A binder at this site faces a mixed chemical problem. Greasy side chains from helices, strands and loops lie among charged and polar groups, so the binder has to cover the former without stripping water from the latter and offering nothing in return. The target is a DUF1902 domain-containing protein from Desulfurobacteriaceae, possibly just one domain of it, and the binder is an antibody Fv.

Target sequence: MNRVELYAKDGTLIAGWDVDREVCNEFSSLTNEEIVFEVVNLLIINLKEETGMDFTPNIIISELSRVIVCGREIELEGGNPAH

Starting binder: VH: QVQLVQSGAEVKKPGSSVKVSCKASGGSLRLFAVSWVRQAPGQGLEWMGWIFIYDGKTNYAQKFQGRVIITADESSNTAYMELNSLKSEDTAVYYCAKIGLYYGSSPQLSGAGAFEIWGQGTMVTVSS VL: DIVLTQTPLSLPVSLGDQASISCRSSQSLLNSKGNNYLHWYLQKPGQSPKLLIYKASNRASGVPDRFSGSGSGTDFTLKISRVEAEDLGVYFCSQFNPRSSATFGAGTKLELK

Predicted structure:
Amino acid sequence: MNRVELYAKDGTLIAGWDVDREVCNEFSSLTNEEIVFEVVNLLIINLKEETGMDFTPNIIISELSRVIVCGREIELEGGNPAH
Amino acid sequence: QVQLVQSGAEVKKPGSSVKVSCKASGGSLRLFAVSWVRQAPGQGLEWMGWIFIYDGKTNYAQKFQGRVIITADESSNTAYMELNSLKSEDTAVYYCAKIGLYYGSSPQLSGAGAFEIWGQGTMVTVSS
Amino acid sequence: DIVLTQTPLSLPVSLGDQASISCRSSQSLLNSKGNNYLHWYLQKPGQSPKLLIYKASNRASGVPDRFSGSGSGTDFTLKISRVEAEDLGVYFCSQFNPRSSATFGAGTKLELK
């Protein structure tokens, strides 16, 4: 439950990580769009640190179909979070 | 689910080059790296290099530096491995593999992704 | 370069036996964020390798729970609690760090006595 997961359009898990309860509480006050942007930026920072690769948020978001954050499921249509 | 389909077997003469393709279907390779690994008959696995599809950055094993060229065509969802100046010891099955991104308790990708999906392999035979 | 040493290179078993395969790394595979970049693959005869265990102890999707991985740093173990016929083949450990390189162990052939 205290977890972030990002899924590609083909259903493949692209990325995921555990979060603590305080982080989940912070997400509960955010909109779906804010959550997606926040978790994608955390991923970008880690990708740069681990691999040296640079992404922009839009490149990653365009490949996503679904994001699960602390049990909250966010579906993305055309690269944008659904309501 | 992503599947990797490689080009067919090849017979080559010493001194020539080979280019093996690896096409993904069922999903995009854009956010992923593709690795090339070979296996000589009766031998173990040998990593050759990898490419990150989005920006085309490559990393080659020192043994193959200068002889291997790994490329990708993002629009066709295809990665390529070219090995030049072939020798008889380059006879092997050549695999492509999609690098998976798995991790644990921090907001990071593991970075040390496993080769989660492999192509069927391409036999390259180098003989006079 | 990181060298992975597998023991044994050949492991004769009877079906139903427990099997244990060791992989030792010349350098620690534990990164600063607590991840062990050590993976296990099975290659059955005439097939491509398939991922079994990633990051030392995590089973890949569809892998039966009779497979388990353990270890940290330089010493890693793959165990099979009850060997079945479909488990026969060559097991490889591998390290992969996207900033540097990948290497494979020499393989352990699991075969019937």

All structures and outcomes here come from computer prediction, and real binding may differ. Binder residues are labelled HC (heavy chain) or LC (light chain), and unlabelled residues belong to the target. Numbering runs sequentially along each chain rather than following an antibody scheme. Each mutant is built on and compared with the running best, initially the starting binder.

## Mutant 1: HC 31

Q: How does changing HC leucine 31 to tyrosine affect predicted affinity?

A: It probably lowers it. HC Leu31, in CDR-H1, rests against the target's Phe55, Ile60 and Glu63. The tyrosine version cannot be placed with confidence, so its contacts are unknown. A long, rigid ring may fit poorly where a compact, branched side chain sits well. The edit is dropped.

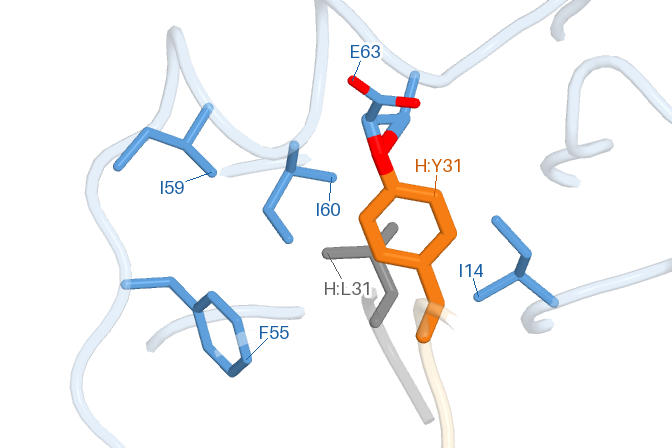
HC leucine 31 to tyrosine near Phe55, Ile60 and Glu63, with the old side chain gray, the new one orange and target residues blue. In every panel, a dashed line is a polar contact in that particular model; the description keeps to bonds found in a majority of the models.

## Mutant 2: HC 103 and 109

Q: After changing HC tyrosine 103 to serine and HC leucine 109 to methionine, does predicted binding go down?

A: No, it stays about level. In CDR-H3, HC Tyr103 lies against Trp17, whereas serine only grazes Gly16 and Asn46. HC Leu109 meets Ala15, Leu43 and Leu47, whereas methionine leans on Asn46. The contacts do not explain why giving up this hydrophobic packing costs so little. Neither edit is kept.

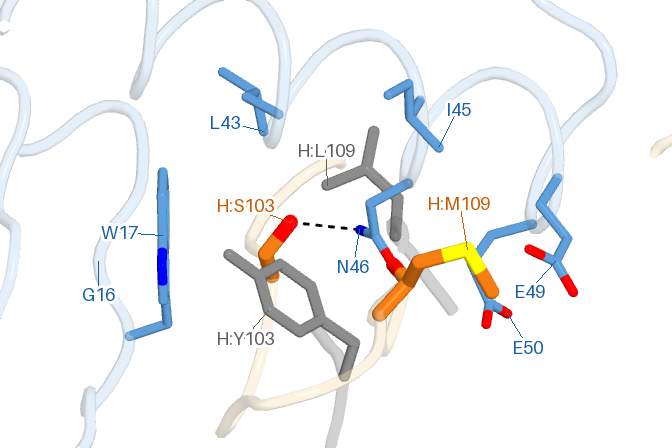
HC tyrosine 103 to serine and HC leucine 109 to methionine near Gly16, Trp17, Leu43 and Asn46, with the old binder overlaid on the new pose.

## Mutant 3: HC 108 and LC 99

Q: Could HC glutamine 108 to asparagine, with LC arginine 99 to leucine, give a tighter hold?

A: No, the predicted hold stays similar. HC Gln108 only brushes Asn46. LC Arg99, in CDR-L3, hydrogen-bonds to the backbone of Lys48, Glu49 and Glu50, which a leucine side chain cannot do. The mutant's pose is too uncertain to show whether anything compensates, and the running best stands.

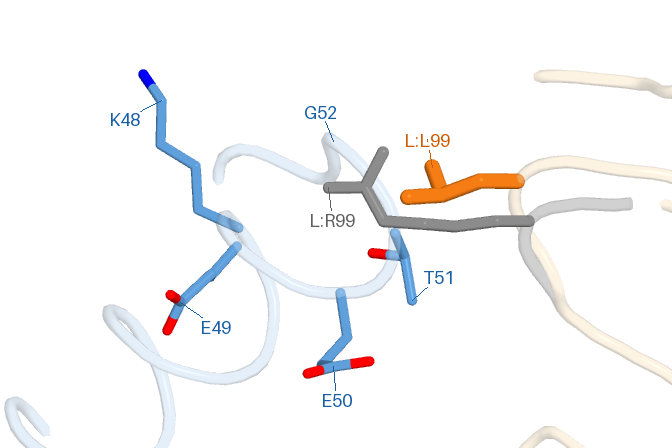
LC arginine 99 to leucine beside the target stretch from Lys48 to Gly52.

## Mutant 4: HC 105

Q: What does HC serine 105 to glutamate do to predicted affinity?

A: It probably leaves it about unchanged. The serine, in CDR-H3, makes only glancing contact with Asp18, and glutamate brings a like charge near that residue. Elsewhere, HC Tyr54 gains a hydrogen bond to the backbone of the target's Asp54, and LC Lys33 settles against Glu49. These gains may offset the repulsion. Serine stays.

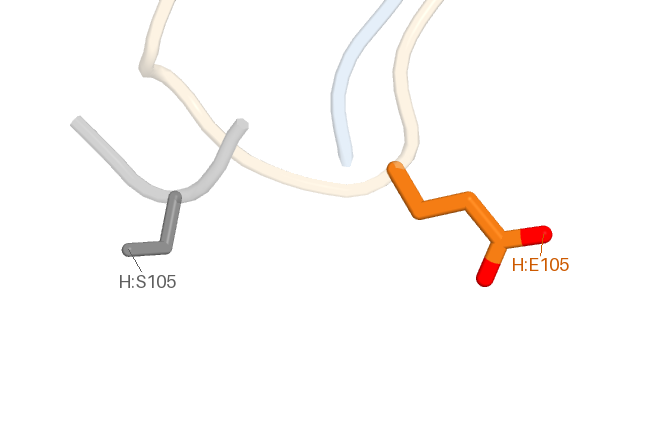
HC serine 105 to glutamate, with the old binder overlaid on the new pose and no target residue close enough to draw.

## Mutant 5: HC 106

Q: Does predicted binding fall when HC serine 106 becomes methionine?

A: Yes, it goes down. This CDR-H3 serine sits lightly against Trp17 and Asp18. The mutant has no reliable pose, so any reason is a guess, though a greasy side chain offers little to a nearby aspartate. The edit is discarded.

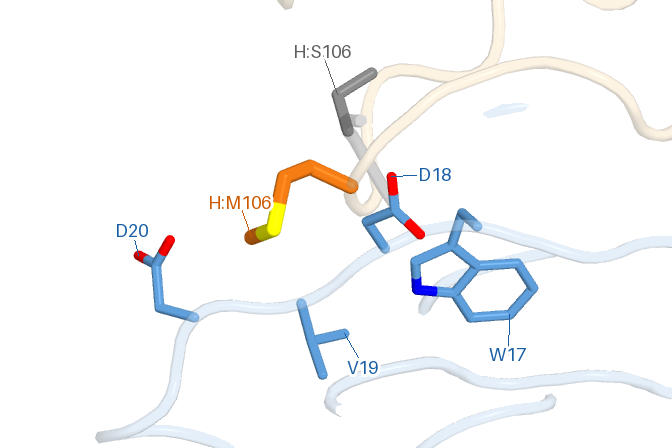
HC serine 106 to methionine near Trp17, Asp18, Val19 and Asp20.

## Mutant 6: HC 107 and LC 98

Q: Could HC proline 107 to glycine, with LC proline 98 to phenylalanine, tighten the hold?

A: Yes, a tighter hold is predicted. HC Pro107 packs against Trp17 and makes a backbone hydrogen bond to Asn46, while glycine merely skims Trp17 and Asp18. In CDR-L3, phenylalanine keeps the proline's contact with Thr51. Glycine adds flexibility and a backbone NH, and the ring may cover Thr51 more fully, but either could be responsible. Both edits enter the running best.

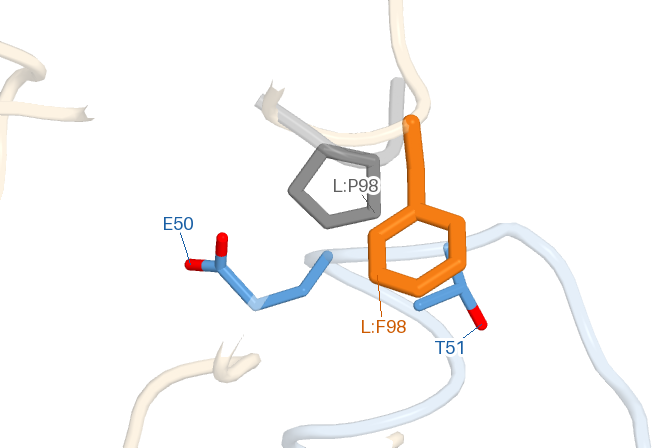
LC proline 98 to phenylalanine beside Glu50 and Thr51.

## Mutant 7: HC 53 and 104

Q: How do HC isoleucine 53 to proline and HC glycine 104 to serine change predicted affinity?

A: They probably leave it much the same. HC 53, in CDR-H2, has no lasting target contact with either residue. HC Gly104 brushes Arg3 and Gly16, whereas serine rests on Leu13. Meanwhile HC Arg30 loses its packing against Glu63, and LC Lys33 its hydrogen bond to Asn46. Gain and losses may cancel, and neither edit is retained.

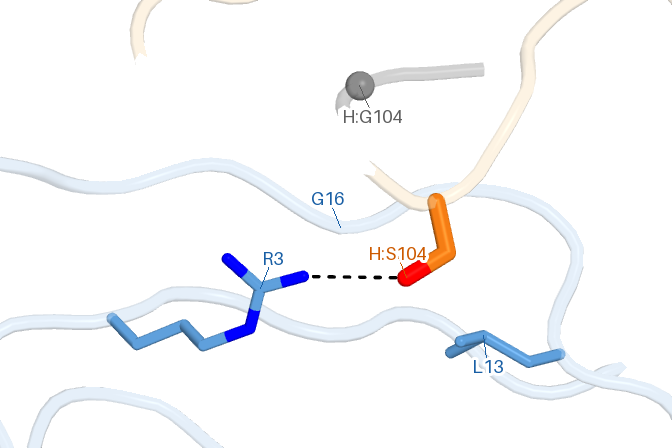
HC glycine 104 to serine near Arg3, Leu13 and Gly16, with the old binder overlaid on the new pose.

## Mutant 8: HC 111

Q: After changing HC glycine 111 to isoleucine, does predicted binding go down?

A: No, it goes up by a large margin. The glycine, in CDR-H3, hardly reaches Glu50. Isoleucine packs against Glu50 and Thr51, and its backbone hydrogen-bonds to Glu50. The branched side chain probably fills empty space against this helix and may steady the loop.

HC Ser28 also gains a hydrogen bond to Glu63, HC Arg30 meets Ile59 and HC Asp55 meets Met53, although LC Lys33 lets go of Asn46 and Glu49. This single edit becomes part of the running best.

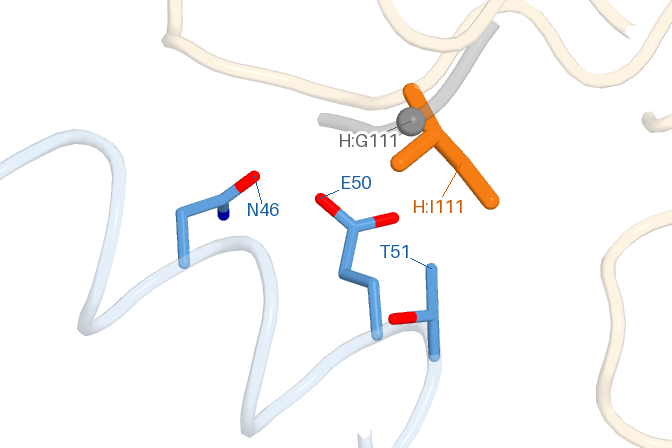
HC glycine 111 to isoleucine near Asn46, Glu50 and Thr51.

## Mutant 9: HC 106 and 112

Q: Could HC serine 106 to arginine, with HC alanine 112 to threonine, give a firmer grip?

A: No, the predicted grip is looser. Like serine, arginine only grazes Arg3 and Asp18, and neither residue at HC 112 holds a steady contact. HC Leu101 gains packing on Met53, but HC Tyr54 and HC Asp55 lose theirs, and HC Ser28 loses its bond to Glu63. The new polar groups seem to find no partners while existing contacts suffer. The pair is set aside.

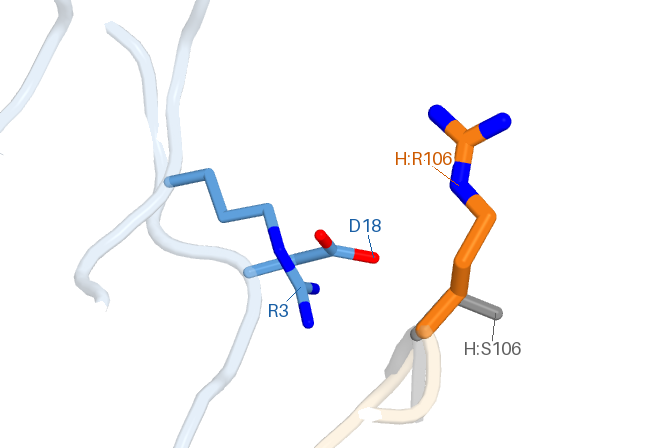
HC serine 106 to arginine near Arg3 and Asp18.

## Mutant 10: HC 101 and 103

Q: How do HC leucine 101 to proline and HC tyrosine 103 to aspartate affect predicted affinity?

A: They probably raise it. Proline gives up the leucine's contact with Leu47. HC Tyr103 by now only skims Leu13 and Gly16, whereas aspartate forms a salt bridge with Arg3. HC Leu31 and HC Phe32 gain packing on Ile14, and HC Lys57 on Met53, while HC Gly104 and HC Gly107 lose backbone bonds to Arg3 and Asp18 respectively. The charge pairing is a plausible cause, but proline may also reshape CDR-H3. Both edits are carried forward.

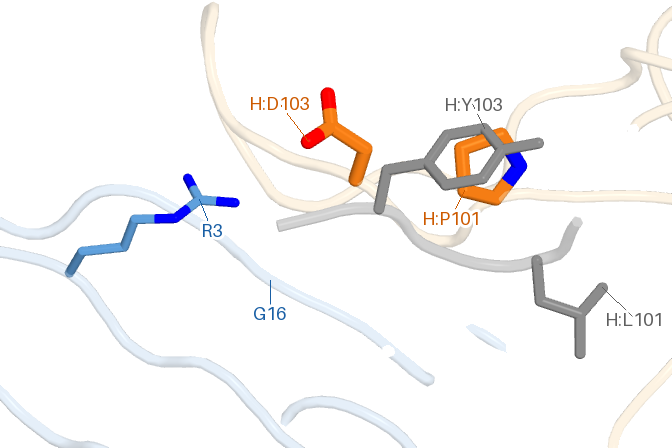
HC tyrosine 103 to aspartate and HC leucine 101 to proline near Arg3 and Gly16, with the old binder overlaid on the new pose.

## Mutant 11: HC 102 and 105

Q: Does predicted binding drop when HC tyrosine 102 and HC serine 105 both become phenylalanine?

A: Yes, it drops. HC Phe102 keeps the tyrosine's backbone bond with Gly16 and its packing on Ala15 and Leu47, but loses Ile14. HC Ser105 hydrogen-bonds to Arg3, while phenylalanine only brushes Arg3 and Asp18. HC Arg30 also loses a hydrogen bond to Ser62. Both edits remove a hydroxyl, and the one facing Arg3 may be the greater loss. Neither edit is kept.

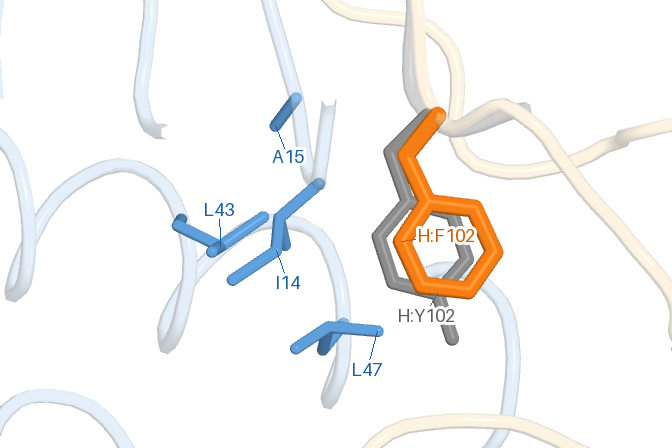
HC tyrosine 102 to phenylalanine among Ile14, Ala15, Leu43 and Leu47.

## Mutant 12: HC 106 and 112

Q: On the present running best, could HC serine 106 to arginine and HC alanine 112 to threonine tighten the hold?

A: Yes, the predicted hold is tighter. HC Ser106 barely reaches Asp18, whereas HC Arg106 hydrogen-bonds to it through its own backbone. HC Ala112 has no steady contact, but threonine bonds to Glu50 through both backbone and hydroxyl. HC Tyr102 gains a backbone bond with Ile14, HC Pro101 meets Leu13 and HC Lys57 meets Gly52. HC Arg30 parts from Ile59, and LC Lys33 from Glu49.

The same pair lowers predicted binding in mutant 9, so the intervening edits at HC 101 and 103 probably position the loop to use it. Both edits join the running best.

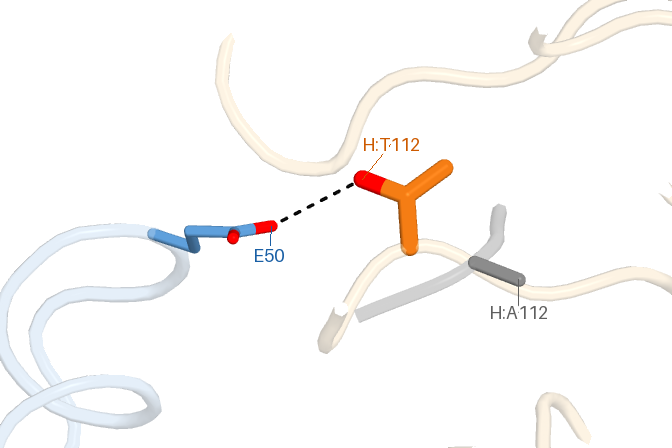
HC alanine 112 to threonine beside Glu50.

## Mutant 13: HC 52 and 54

Q: What do HC phenylalanine 52 to proline and HC tyrosine 54 to arginine do to predicted affinity?

A: They probably lower it. These CDR-H2 rings together cover Thr51, Met53, Phe55 and Ile59. Proline keeps Met53 but loses Thr51, and arginine keeps Phe55 and Ile59 but loses Met53. HC Lys57 also comes away from Gly52 and Met53. Broad rings seem to suit this largely nonpolar surface better than a small ring and a charged chain. The running best is unchanged.

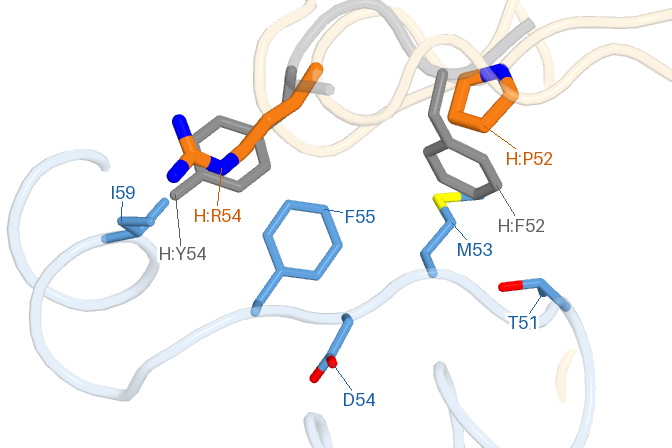
HC tyrosine 54 to arginine and HC phenylalanine 52 to proline near Thr51, Met53, Phe55 and Ile59.

## Mutant 14: HC 28 and 32

Q: After changing HC serine 28 to glycine and HC phenylalanine 32 to serine, does predicted binding go down?

A: Yes, it falls steeply. CDR-H1 loses both the serine's hydrogen bond to Glu63 and the ring's packing on Ile14, and neither replacement makes a lasting contact. CDR-H2 also sheds contacts with Thr51, Gly52 and Met53, suggesting that the two loops support each other. New polar contacts to Asn46, Glu49 and Glu50 apparently cannot compensate. Both edits are dropped.

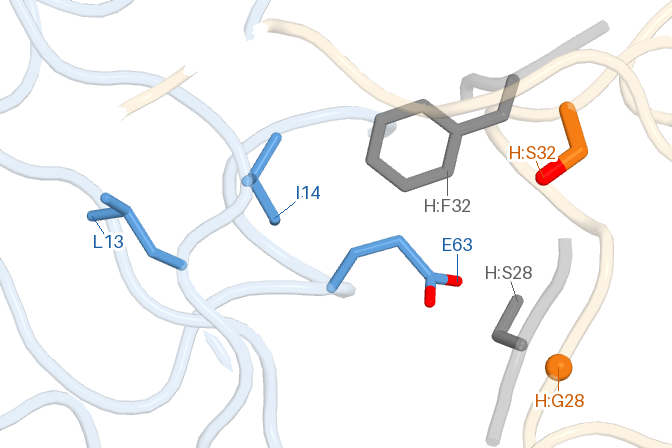
HC serine 28 to glycine and HC phenylalanine 32 to serine near Leu13, Ile14 and Glu63.

## Mutant 15: HC 54 and 109

Q: Could HC tyrosine 54 to tryptophan, with HC leucine 109 to alanine, give a tighter hold?

A: No, a far looser hold is predicted. Tryptophan keeps Phe55 and Ile59 but trades Met53 for Asp54. Alanine still touches Trp17 and Asn46 but cannot reach Leu42 and Leu43 as HC Leu109 does. LC Tyr37 gains a bond to Glu50, while HC Arg106 loses its bond to Asp18, HC Ile111 leaves Asn46 and HC Lys57 leaves Gly52. An underfilled hydrophobic patch would fit the earlier tolerance of methionine at HC 109, though tryptophan may share the blame. Neither edit is kept.

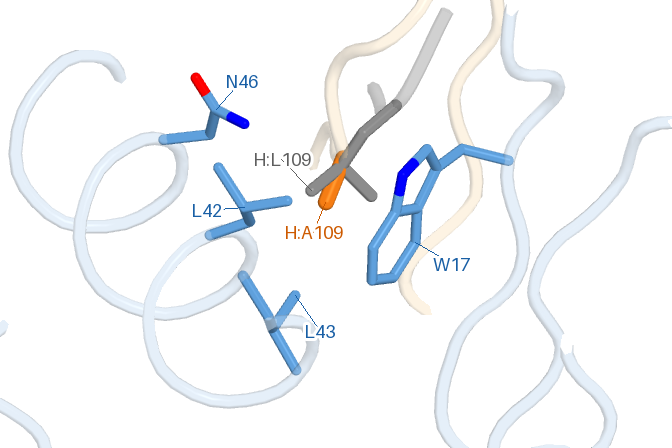
HC leucine 109 to alanine near Trp17, Leu42, Leu43 and Asn46.

## What this target wants

The overall best is mutant 12, with a confidently modelled interface and far better predicted binding than the start. It carries HC Pro101, Asp103, Arg106, Gly107, Ile111 and Thr112, along with LC Phe98.

Final binder: VH: QVQLVQSGAEVKKPGSSVKVSCKASGGSLRLFAVSWVRQAPGQGLEWMGWIFIYDGKTNYAQKFQGRVIITADESSNTAYMELNSLKSEDTAVYYCAKIGPYDGSRGQLSITGAFEIWGQGTMVTVSS VL: DIVLTQTPLSLPVSLGDQASISCRSSQSLLNSKGNNYLHWYLQKPGQSPKLLIYKASNRASGVPDRFSGSGSGTDFTLKISRVEAEDLGVYFCSQFNFRSSATFGAGTKLELK

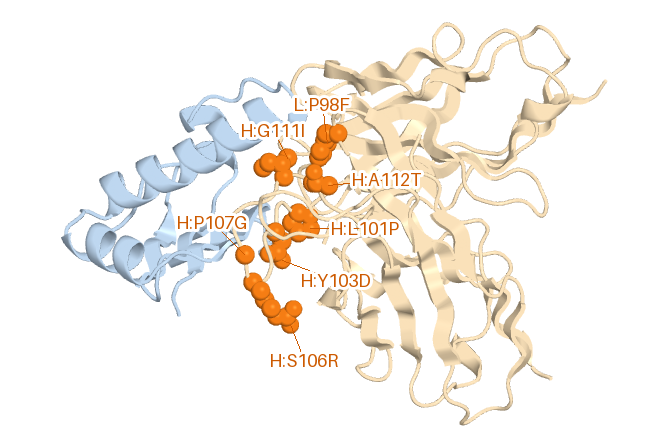
The whole final complex, with the target pale blue, the binder pale orange and side chains that differ from the start as orange spheres.

The predictions favor a CDR-H3 that pairs backbone to backbone with the target from Ile14 to Asp18, through HC Tyr102, Gly104 and Gly107, with an acid at HC 103 facing Arg3. Against the neighbouring helix they favor sizeable aliphatic side chains: HC Leu109 on Leu42 and Leu43, and HC Ile111 on Asn46, Leu47 and Glu50. The isoleucine is the only gain traced to a single edit. A hydroxyl at HC 112 suits Glu50, provided the loop brings it within reach.

Around this core, the modelled interface favors leucine at HC 31, rings at HC 32, 52 and 54 over Ile14, Met53, Phe55 and Ile59, and polar partners for Glu63 at HC 28 and 30. At the helix end, LC Phe98 covers Thr51, while LC Lys33 and LC Arg99 supply polar contacts.

The predictions disfavor tyrosine at HC 31 and greasy side chains at HC 105 or 106, near Arg3 and Asp18. They also disfavor shrinking HC 32, 52 or 109. Apart from those at HC 31 and 106, these warnings come from paired edits, so the blame on any one position remains tentative.